Engineer: The target is the cell wall elongation regulator TseB-like domain-containing protein from Enterococcus.

Target sequence: MLLSISALFSVTYFKATQPMKQAKKEATALAEKYGDVTQVDAFYRYTRNGTYYAIFGENKNDQSVIVLIPSSGKNVQVLNQSDGLSMQQAKAVVAKTAPKDTFERASLGMNEKQIVWEIVTKDESNQYHYYLVQFSDGKLVSEIS

Starting minibinder sequence: SEEEFKEFFLKLLENNIKFVDEIQKWQKENNFGDEDQEKVEKIVGLFLAYQLHLVISFLKKVA

A model of the two together, with the target as the first chain:
């Protein structure tokens, strides 16, 4: 009785959390291999026109980099974190546009060959708003609902 | 009663399968980052806590 319930709960937890954990594990391996990343600071997944993974980390030369990985695994890009906005800076851009909204989540990815922060907020009516902020300069590209 | 446990367990199993399907679908359809991994783990924990409450209530009923 208790053993079967414990097994059910363990399997449920594993399966329910597996997609995010597996995605991060695979992206980390590619960032280690192609970006020389030795320490992972943050992970993001972005899927609108294709799937991209972003690993924020430190490489073997103590440089703060971003490894941007298309799901194909081809054409991995390595950028400096200083080339654009931090997640907090992108949140601040959106907070000026939607000061009454509550922050929900952030993701870094690619939109029409531009690196973008997607910032998701929830308004006072519990409706979700999706903002794209350019990584390089903080320009608000669009709102998607 | 073995039959009571079997019926209870099948209901738990069905609830867990539906929950896993729904939360995996969300993860496949949405953009996310590290903060969302923490949120998913918390939601899963809350779901399992509710399921544990149902188990405890069942055990008290049949004791």
């Amino acid at each position: 009785m208790l053993l079967s319930i414990s097994a059910l709960f363990s399997v449920t937890y594993f399966k329910a959390t597996q997609p995010m954990k597996q995605a991060k594990k695979e992206a980390t391996a590619l960032a280690e291999k192609y970006g020389d990343v030795t320490q992972v600071d943050a992970f993001y997944r972005y899927t609108r026109n294709g799937t991209y993974y972003a690993i924020f980390g430190e490489n073997k030369n103590d440089q703060s980099v971003i490894v941007l990985i298309p799901s194909s695994g081809k054409n991995v890009q390595v950028l400096n974190q200083s080339d654009g906005l931090s997640m907090q800076q992108a949140k601040a851009v959106v907070a000026k546009t939607a000061p009454k909204d509550t922050f929900e989540r952030a993701s870094l990815g690619m939109n029409e060959k531009q690196i973008v922060w997607e910032i998701v907020t929830k308004d006072e009516s519990n409706q979700y708003h999706y903002y794209l902020v350019q990584f390089s300069d903080g320009k608000l590209v669009s709102e998607i609902s | 009663s073995e039959e009571e446990f079997k019926e209870f367990f099948l209901k738990l199993l069905e609830n867990n399968i539906k929950f896993v399907d729904e939360i995996q679908k969300w993860q496949k359809e949405n953009n996310f980052g590290d903060e969302d991994q923490e949120k998913v783990e918390k939601i899963v924990g809350l779901f399992l806590a509710y399921q544990l409450h149902l188990v405890i209530s069942f055990l008290k009923k049949v004791a």

Analyst: All structures and outcomes here are computed predictions, not measurements.

Engineer: The first candidate is G45E, in the binder's second helix, where Gly45 has no lasting contact with the target. Is binding diminished?

Analyst: No, predicted binding is about the same. The glutamate only grazes target Tyr13, and the starting design remains the parent sequence.

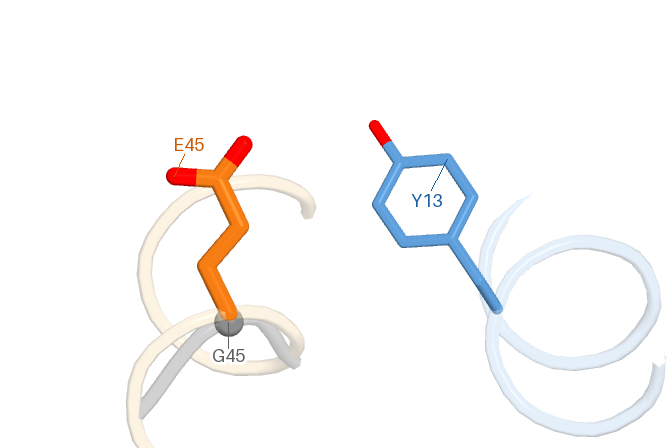
G45E beside target Tyr13, with the old side chain gray, the new one orange and target residues blue. In every panel, a dashed line is a polar contact in that particular model; some don't hold up in repeat predictions, and the text doesn't count them.

Engineer: Binder Lys39, in the same helix, hydrogen-bonds to the backbone of target Glu104. How would K39R change the interaction?

Analyst: It likely wouldn't, by the predictions. Arginine keeps that bond but sits near the like charge of target Arg105, and binder Trp26, Asn31 and Phe32 lose some contacts, without evident cost. Lysine stays.

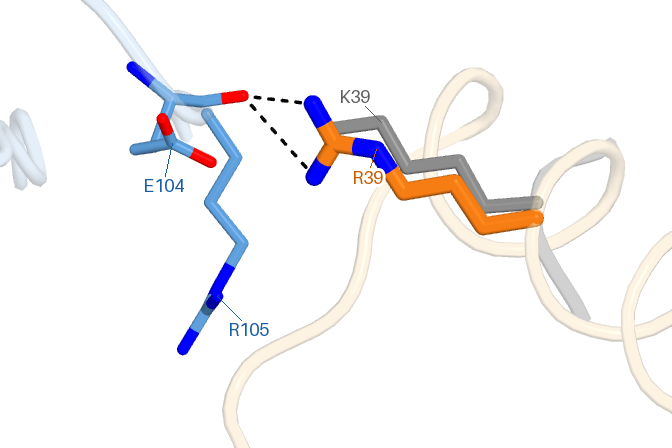
K39R with target Glu104 and Arg105.

Engineer: In the binder's loop, Asn31 rests against target Tyr46 and Glu118. It hydrogen-bonds to the target's Glu118 and Thr47 backbone, and through its own backbone to Arg105. Predict the effect of N31G on complex formation.

Analyst: Complex formation is predicted to be favoured, so N31G enters the parent sequence. The side-chain contacts vanish, but the glycine backbone bonds to target Thr47 and Arg105, and the backbone of binder Glu29 gains a bond to Thr47. Glycine's small size and flexibility may let the loop settle more comfortably.

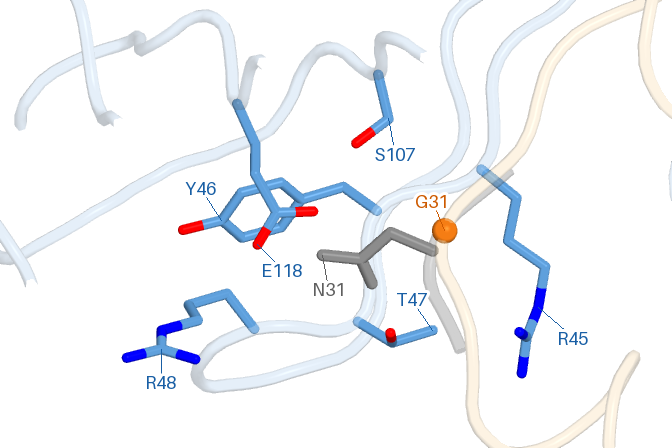
N31G with target Arg45, Tyr46, Thr47 and Glu118.

Engineer: Binder Lys28, at the end of the first helix, bonds through its backbone to target Arg45. Relative to the parent sequence, is K28Q tighter or looser?

Analyst: Neither; predicted affinity is similar. Glutamine keeps the backbone bond, which needs no lysine side chain. The replacement is not kept.

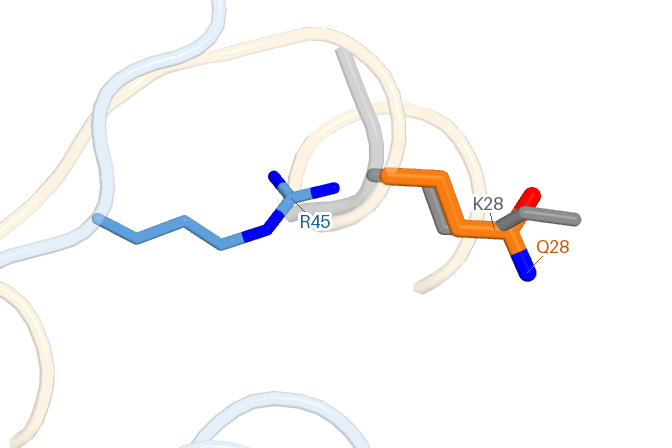
K28Q with target Arg45.

Engineer: G45E comes up again, now alongside Gly31, with binder Gly45 still making no steady contact. Is binding diminished?

Analyst: No; it is predicted to be enhanced, and G45E is carried forward. Glutamate again just brushes target Tyr13. Replacing glycine may steady the helix, but the contacts don't explain why it helps only in this background.

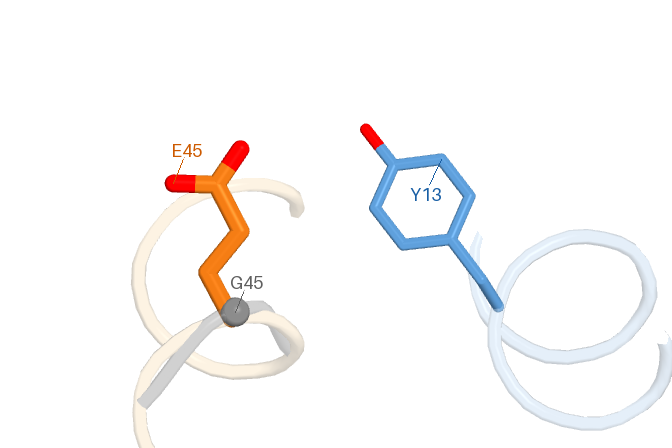
G45E with target Tyr13.

Engineer: Binder Gly31 makes backbone bonds to target Thr47 and Arg105. How would G31Y change the interaction?

Analyst: It would be expected to weaken it, so glycine stays. Tyrosine trades those bonds for contact with target Met20 and a backbone bond to Arg45. Other contacts form, but binder Trp26 leaves target Met20 and Arg105, and binder Gln27 leaves target Pro19. The ring probably forces a less suitable arrangement around the loop.

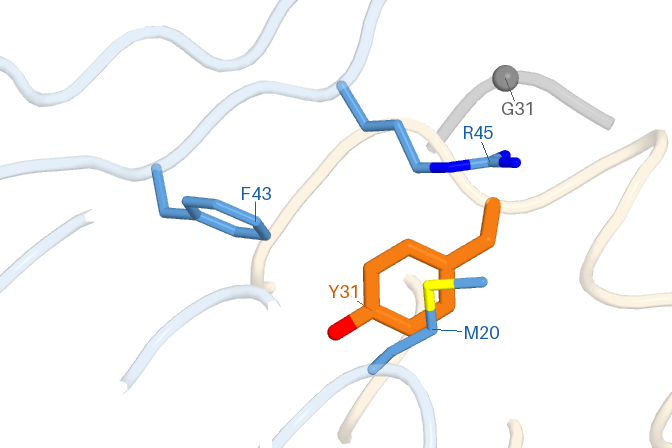
G31Y with target Met20, Phe43 and Arg45, the old binder overlaid on the new pose.

Engineer: Leu12, in the binder's first helix, lightly touches target Leu8. What do you predict for complex formation with L12I?

Analyst: It is predicted to be unaffected. Isoleucine skims target Leu8 and Phe9; binder Leu13 gains contact with Leu8, while binder Phe5 loses target Ile5. These hydrophobic shifts may cancel, and leucine stays.

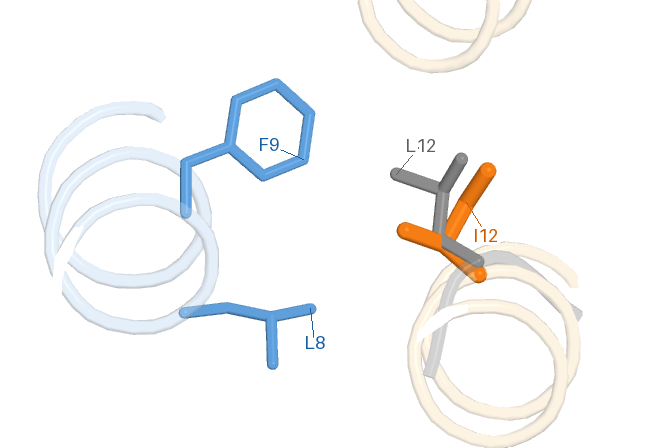
L12I with target Leu8 and Phe9.

Engineer: Binder Glu45 grazes target Tyr13. Is the E45A candidate tighter or looser than the parent sequence?

Analyst: Neither, as modelled. Alanine makes no steady contact, and binder Leu52 eases off target Phe9. Both alanine and glutamate suit helices better than glycine, so helix stability may matter more here than charge. Glu45 is retained.

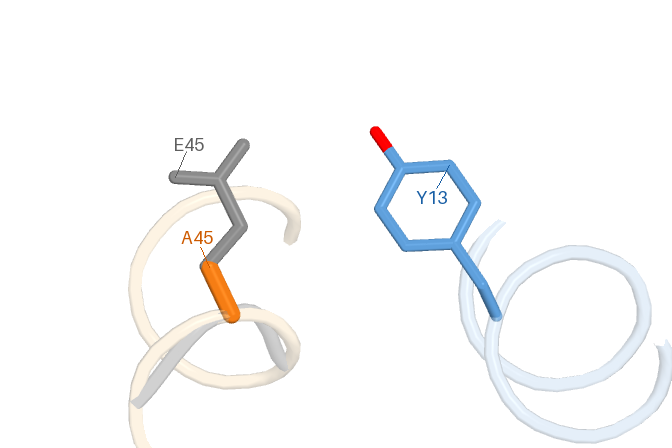
E45A with target Tyr13.

Engineer: Val20, in the binder's first helix, sits against target Thr12 and Lys15. Does V20H diminish binding?

Analyst: Yes, predicted binding is greatly diminished. Histidine keeps Lys15 but loses Thr12. Binder Ile23 also loses target Ala16, and binder Gln24 loses target Pro19 and its bond to the Lys15 backbone. The larger, more polar ring probably pries apart closely fitted helices. Valine stays.

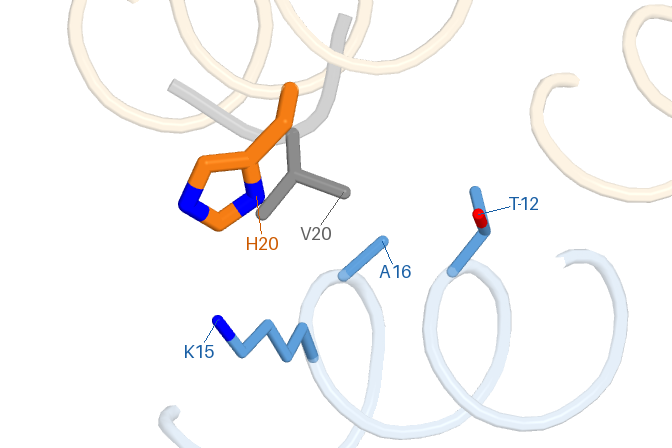
V20H with target Thr12, Lys15 and Ala16.

Engineer: Phe32, in the binder's loop, nestles against target Met20, Phe43 and Arg45, with a backbone-to-backbone hydrogen bond to Arg45. How would F32Y change the interaction?

Analyst: It is predicted to strengthen it, and F32Y joins the parent sequence. Tyrosine keeps all those contacts, while binder Leu12 settles against target Leu8 and binder Leu52 loosens from target Phe9. The hydroxyl may suit a partly polar site, though no new bond accounts for the gain.

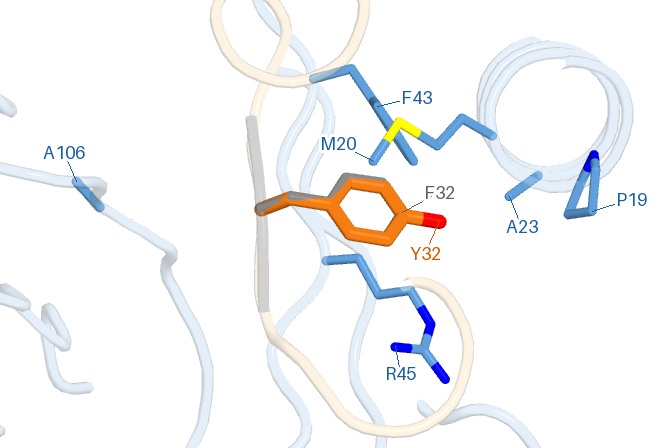
F32Y with target Met20, Phe43, Arg45 and their neighbours.

Engineer: Leu52, in the binder's second helix, now only brushes target Phe9. Predict how L52F affects complex formation.

Analyst: It is predicted to leave it unaffected. Phenylalanine lies more fully against Phe9, but pairing the rings apparently adds little. Leucine stays.

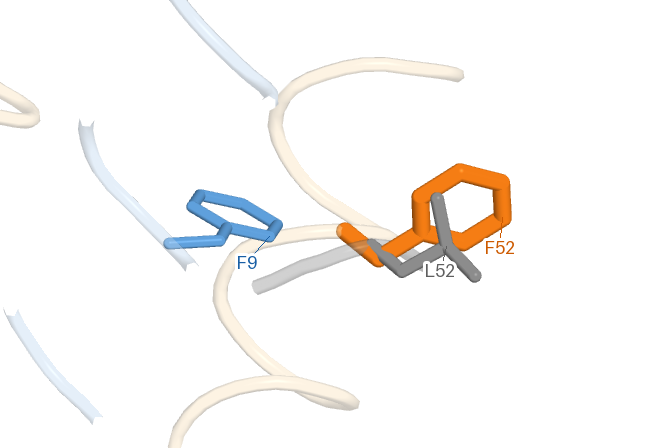
L52F with target Phe9.

Engineer: Binder Tyr32 holds its ring against target Met20, Phe43 and Arg45. Is Y32D tighter or looser than the parent sequence?

Analyst: Far looser, by prediction. Aspartate keeps the backbone bond to Arg45 but none of the packing, and binder Trp26 loses target Met20 and Arg105. A short, charged side chain probably cannot cover the surface that either aromatic ring does. Tyrosine stays.

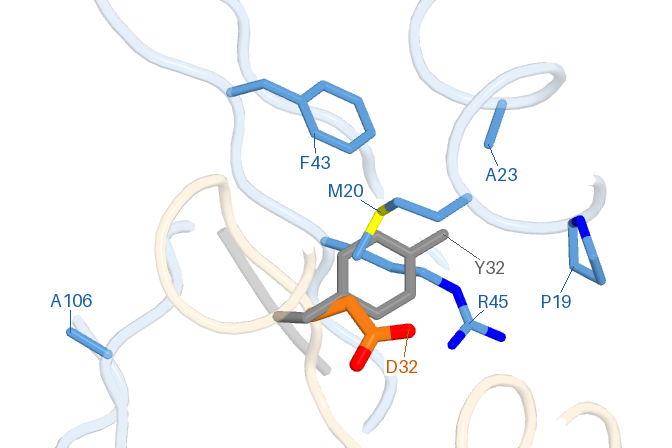
Y32D with target Met20, Phe43, Arg45 and their neighbours.

Engineer: K28E reverses the charge of binder Lys28, whose backbone bonds to target Arg45. Is binding diminished?

Analyst: No, computed binding is about level. The backbone bond persists, and binder Leu52 regains target Phe9. Positive, neutral and negative side chains fare alike at position 28, suggesting charge matters little. Lysine stays.

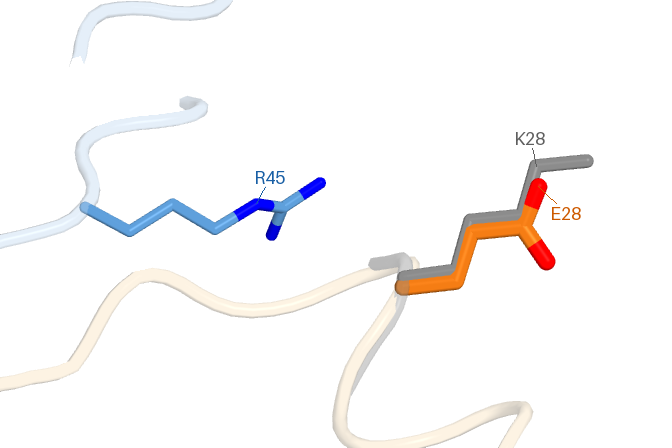
K28E with target Arg45.

Engineer: Glu41, in the binder's second helix, forms a salt bridge with target Lys21. How would E41M change the interaction?

Analyst: No real change is expected. Methionine gives up the bridge and makes glancing contact with target Tyr13 and Thr17. The bridge may be worth little, as is common where water competes for the charges. Glutamate stays.

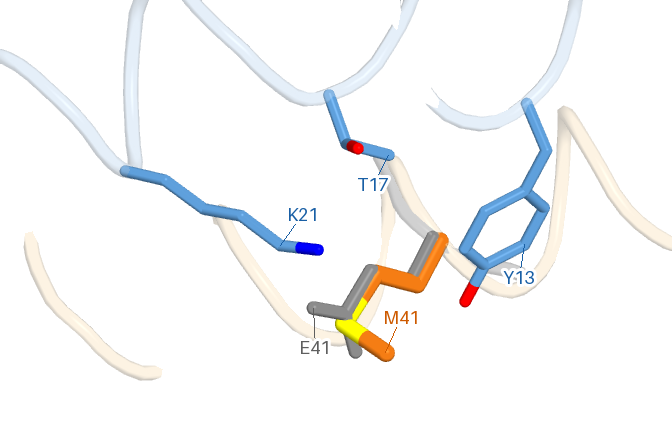
E41M with target Tyr13, Thr17 and Lys21.

Engineer: Back at binder Lys28, with its backbone bond to target Arg45, what is the prediction for K28W?

Analyst: Complex formation is predicted to be strongly disfavoured. Tryptophan keeps the bond and presses against target Pro19, Met20 and Arg45. However, binder Trp26 loses Met20, binder Gln27 loses its bond to the Met20 backbone, and binder Tyr32 loses target Phe43. The bulky ring seems to gain contacts by displacing better ones, so it is not kept.

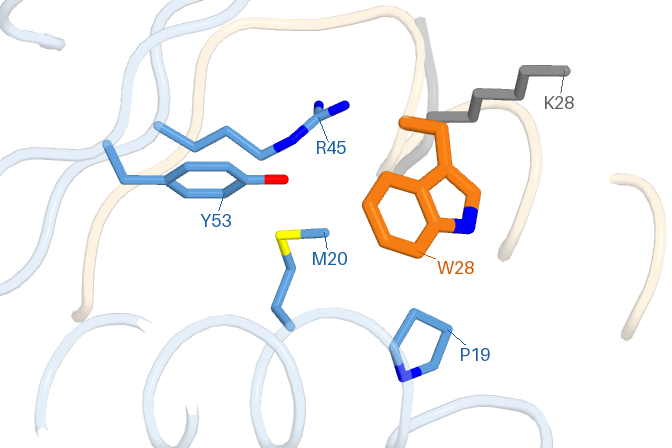
K28W with target Pro19, Met20, Arg45 and Tyr53.

Engineer: Ile17, in the binder's first helix, has no steady target contact. Is I17T tighter or looser than the parent sequence?

Analyst: Neither; modelled affinity is similar. Threonine also stays clear of the target, which probably explains the tolerance, although binder Glu29 and Leu52 pick up contacts. Isoleucine stays.

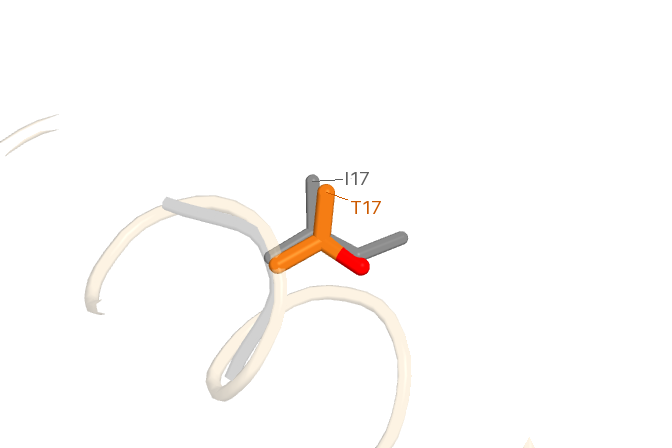
I17T, with no target residue near enough to draw.

Engineer: Phe5, early in the binder's first helix, lies against target Met1 and Ile5. Is binding diminished with F5E?

Analyst: No, it is predicted to be much the same. Glutamate keeps only Met1, and binder Phe9 loses target Leu8. Binder Leu12 and Phe58 reach target Ile5 and Met1 respectively, perhaps compensating. The parent sequence is unchanged.

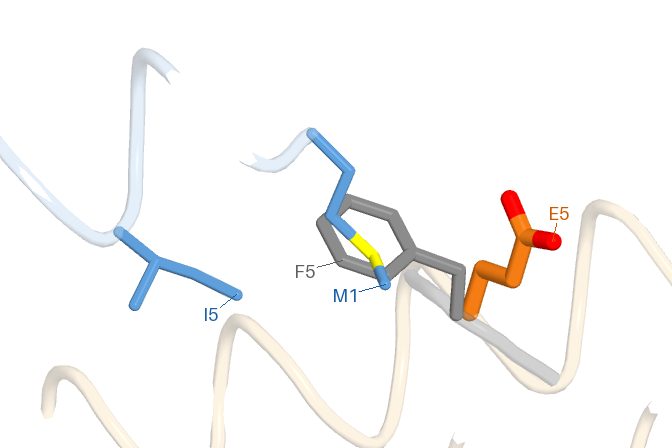
F5E with target Met1 and Ile5.

Engineer: Binder Glu7, in the same helix, makes no lasting target contact. How would E7K change the interaction?

Analyst: The predictions suggest it wouldn't. Lysine finds no partner either, though binder Leu52 regains target Phe9. The charge is probably too distant to matter, and glutamate stays.

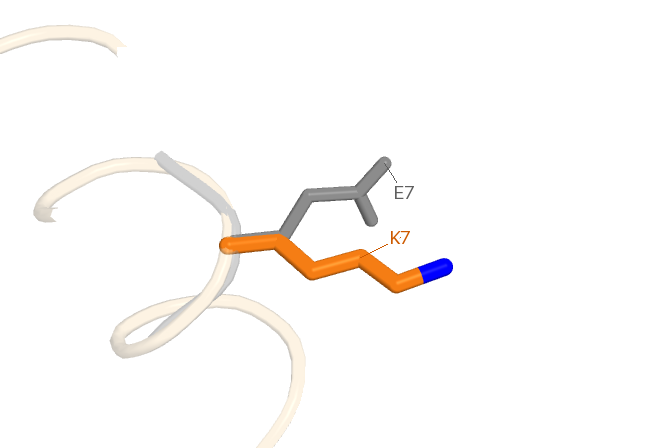
E7K, with no target residue near enough to draw.

Engineer: Leu13, also in the binder's first helix, skims target Leu8. Predict the effect of L13V on complex formation.

Analyst: It is predicted to be unaffected. Valine meets Leu8 more fully, while binder Phe5 loses target Ile5, possibly an even trade. Leucine stays.

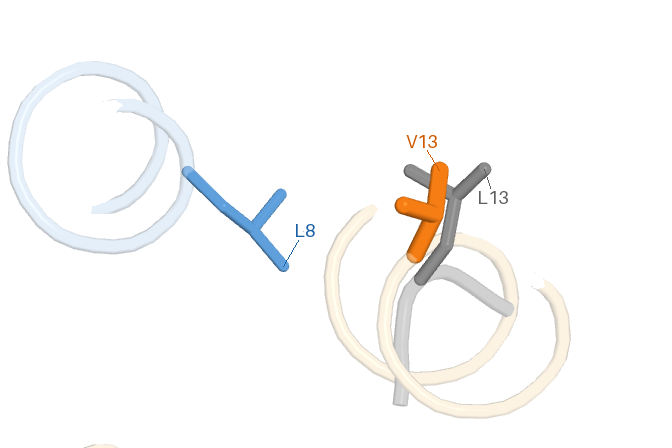
L13V with target Leu8.

Engineer: Which design is best overall?

Analyst: The one carrying N31G+F32Y+G45E. It is predicted to bind far better than the start, with a confidently modelled interface.

Final sequence: SEEEFKEFFLKLLENNIKFVDEIQKWQKENGYGDEDQEKVEKIVELFLAYQLHLVISFLKKVA

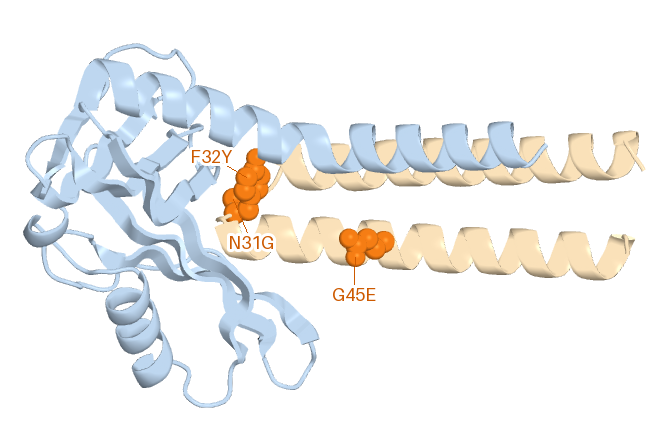
The whole final complex, target pale blue and binder pale orange, with N31G+F32Y+G45E as orange spheres.

Engineer: What does this target want from a binder?

Analyst: The predictions favour a close fit around target Met20, Phe43, Arg45 and Arg105. On the binder, that means glycine at 31 and an aromatic ring at 32, preferably tyrosine, with Trp26, Gln27 and the loop's backbone bonds undisturbed. Binder position 28 accepts lysine, glutamine or glutamate.

Along the target's helix, they favour compact, hydrophobic valine at binder position 20, against target Thr12 and Lys15. Binder Asn16, Asp34, Val44 and Leu48 also line the interface, but no candidate tests them. At binder position 45, a helix-friendly residue such as glutamate or alanine appears useful once Gly31 is present. The patch from target Met1 to Phe9 tolerates the replacements tried without rewarding them, and the salt bridge to target Lys21 seems dispensable.

The predictions argue against bulky rings at binder positions 20, 28 and 31, and against a short, charged residue at 32. Each of these costs neighbouring residues their contacts, even when the new side chain makes more of its own.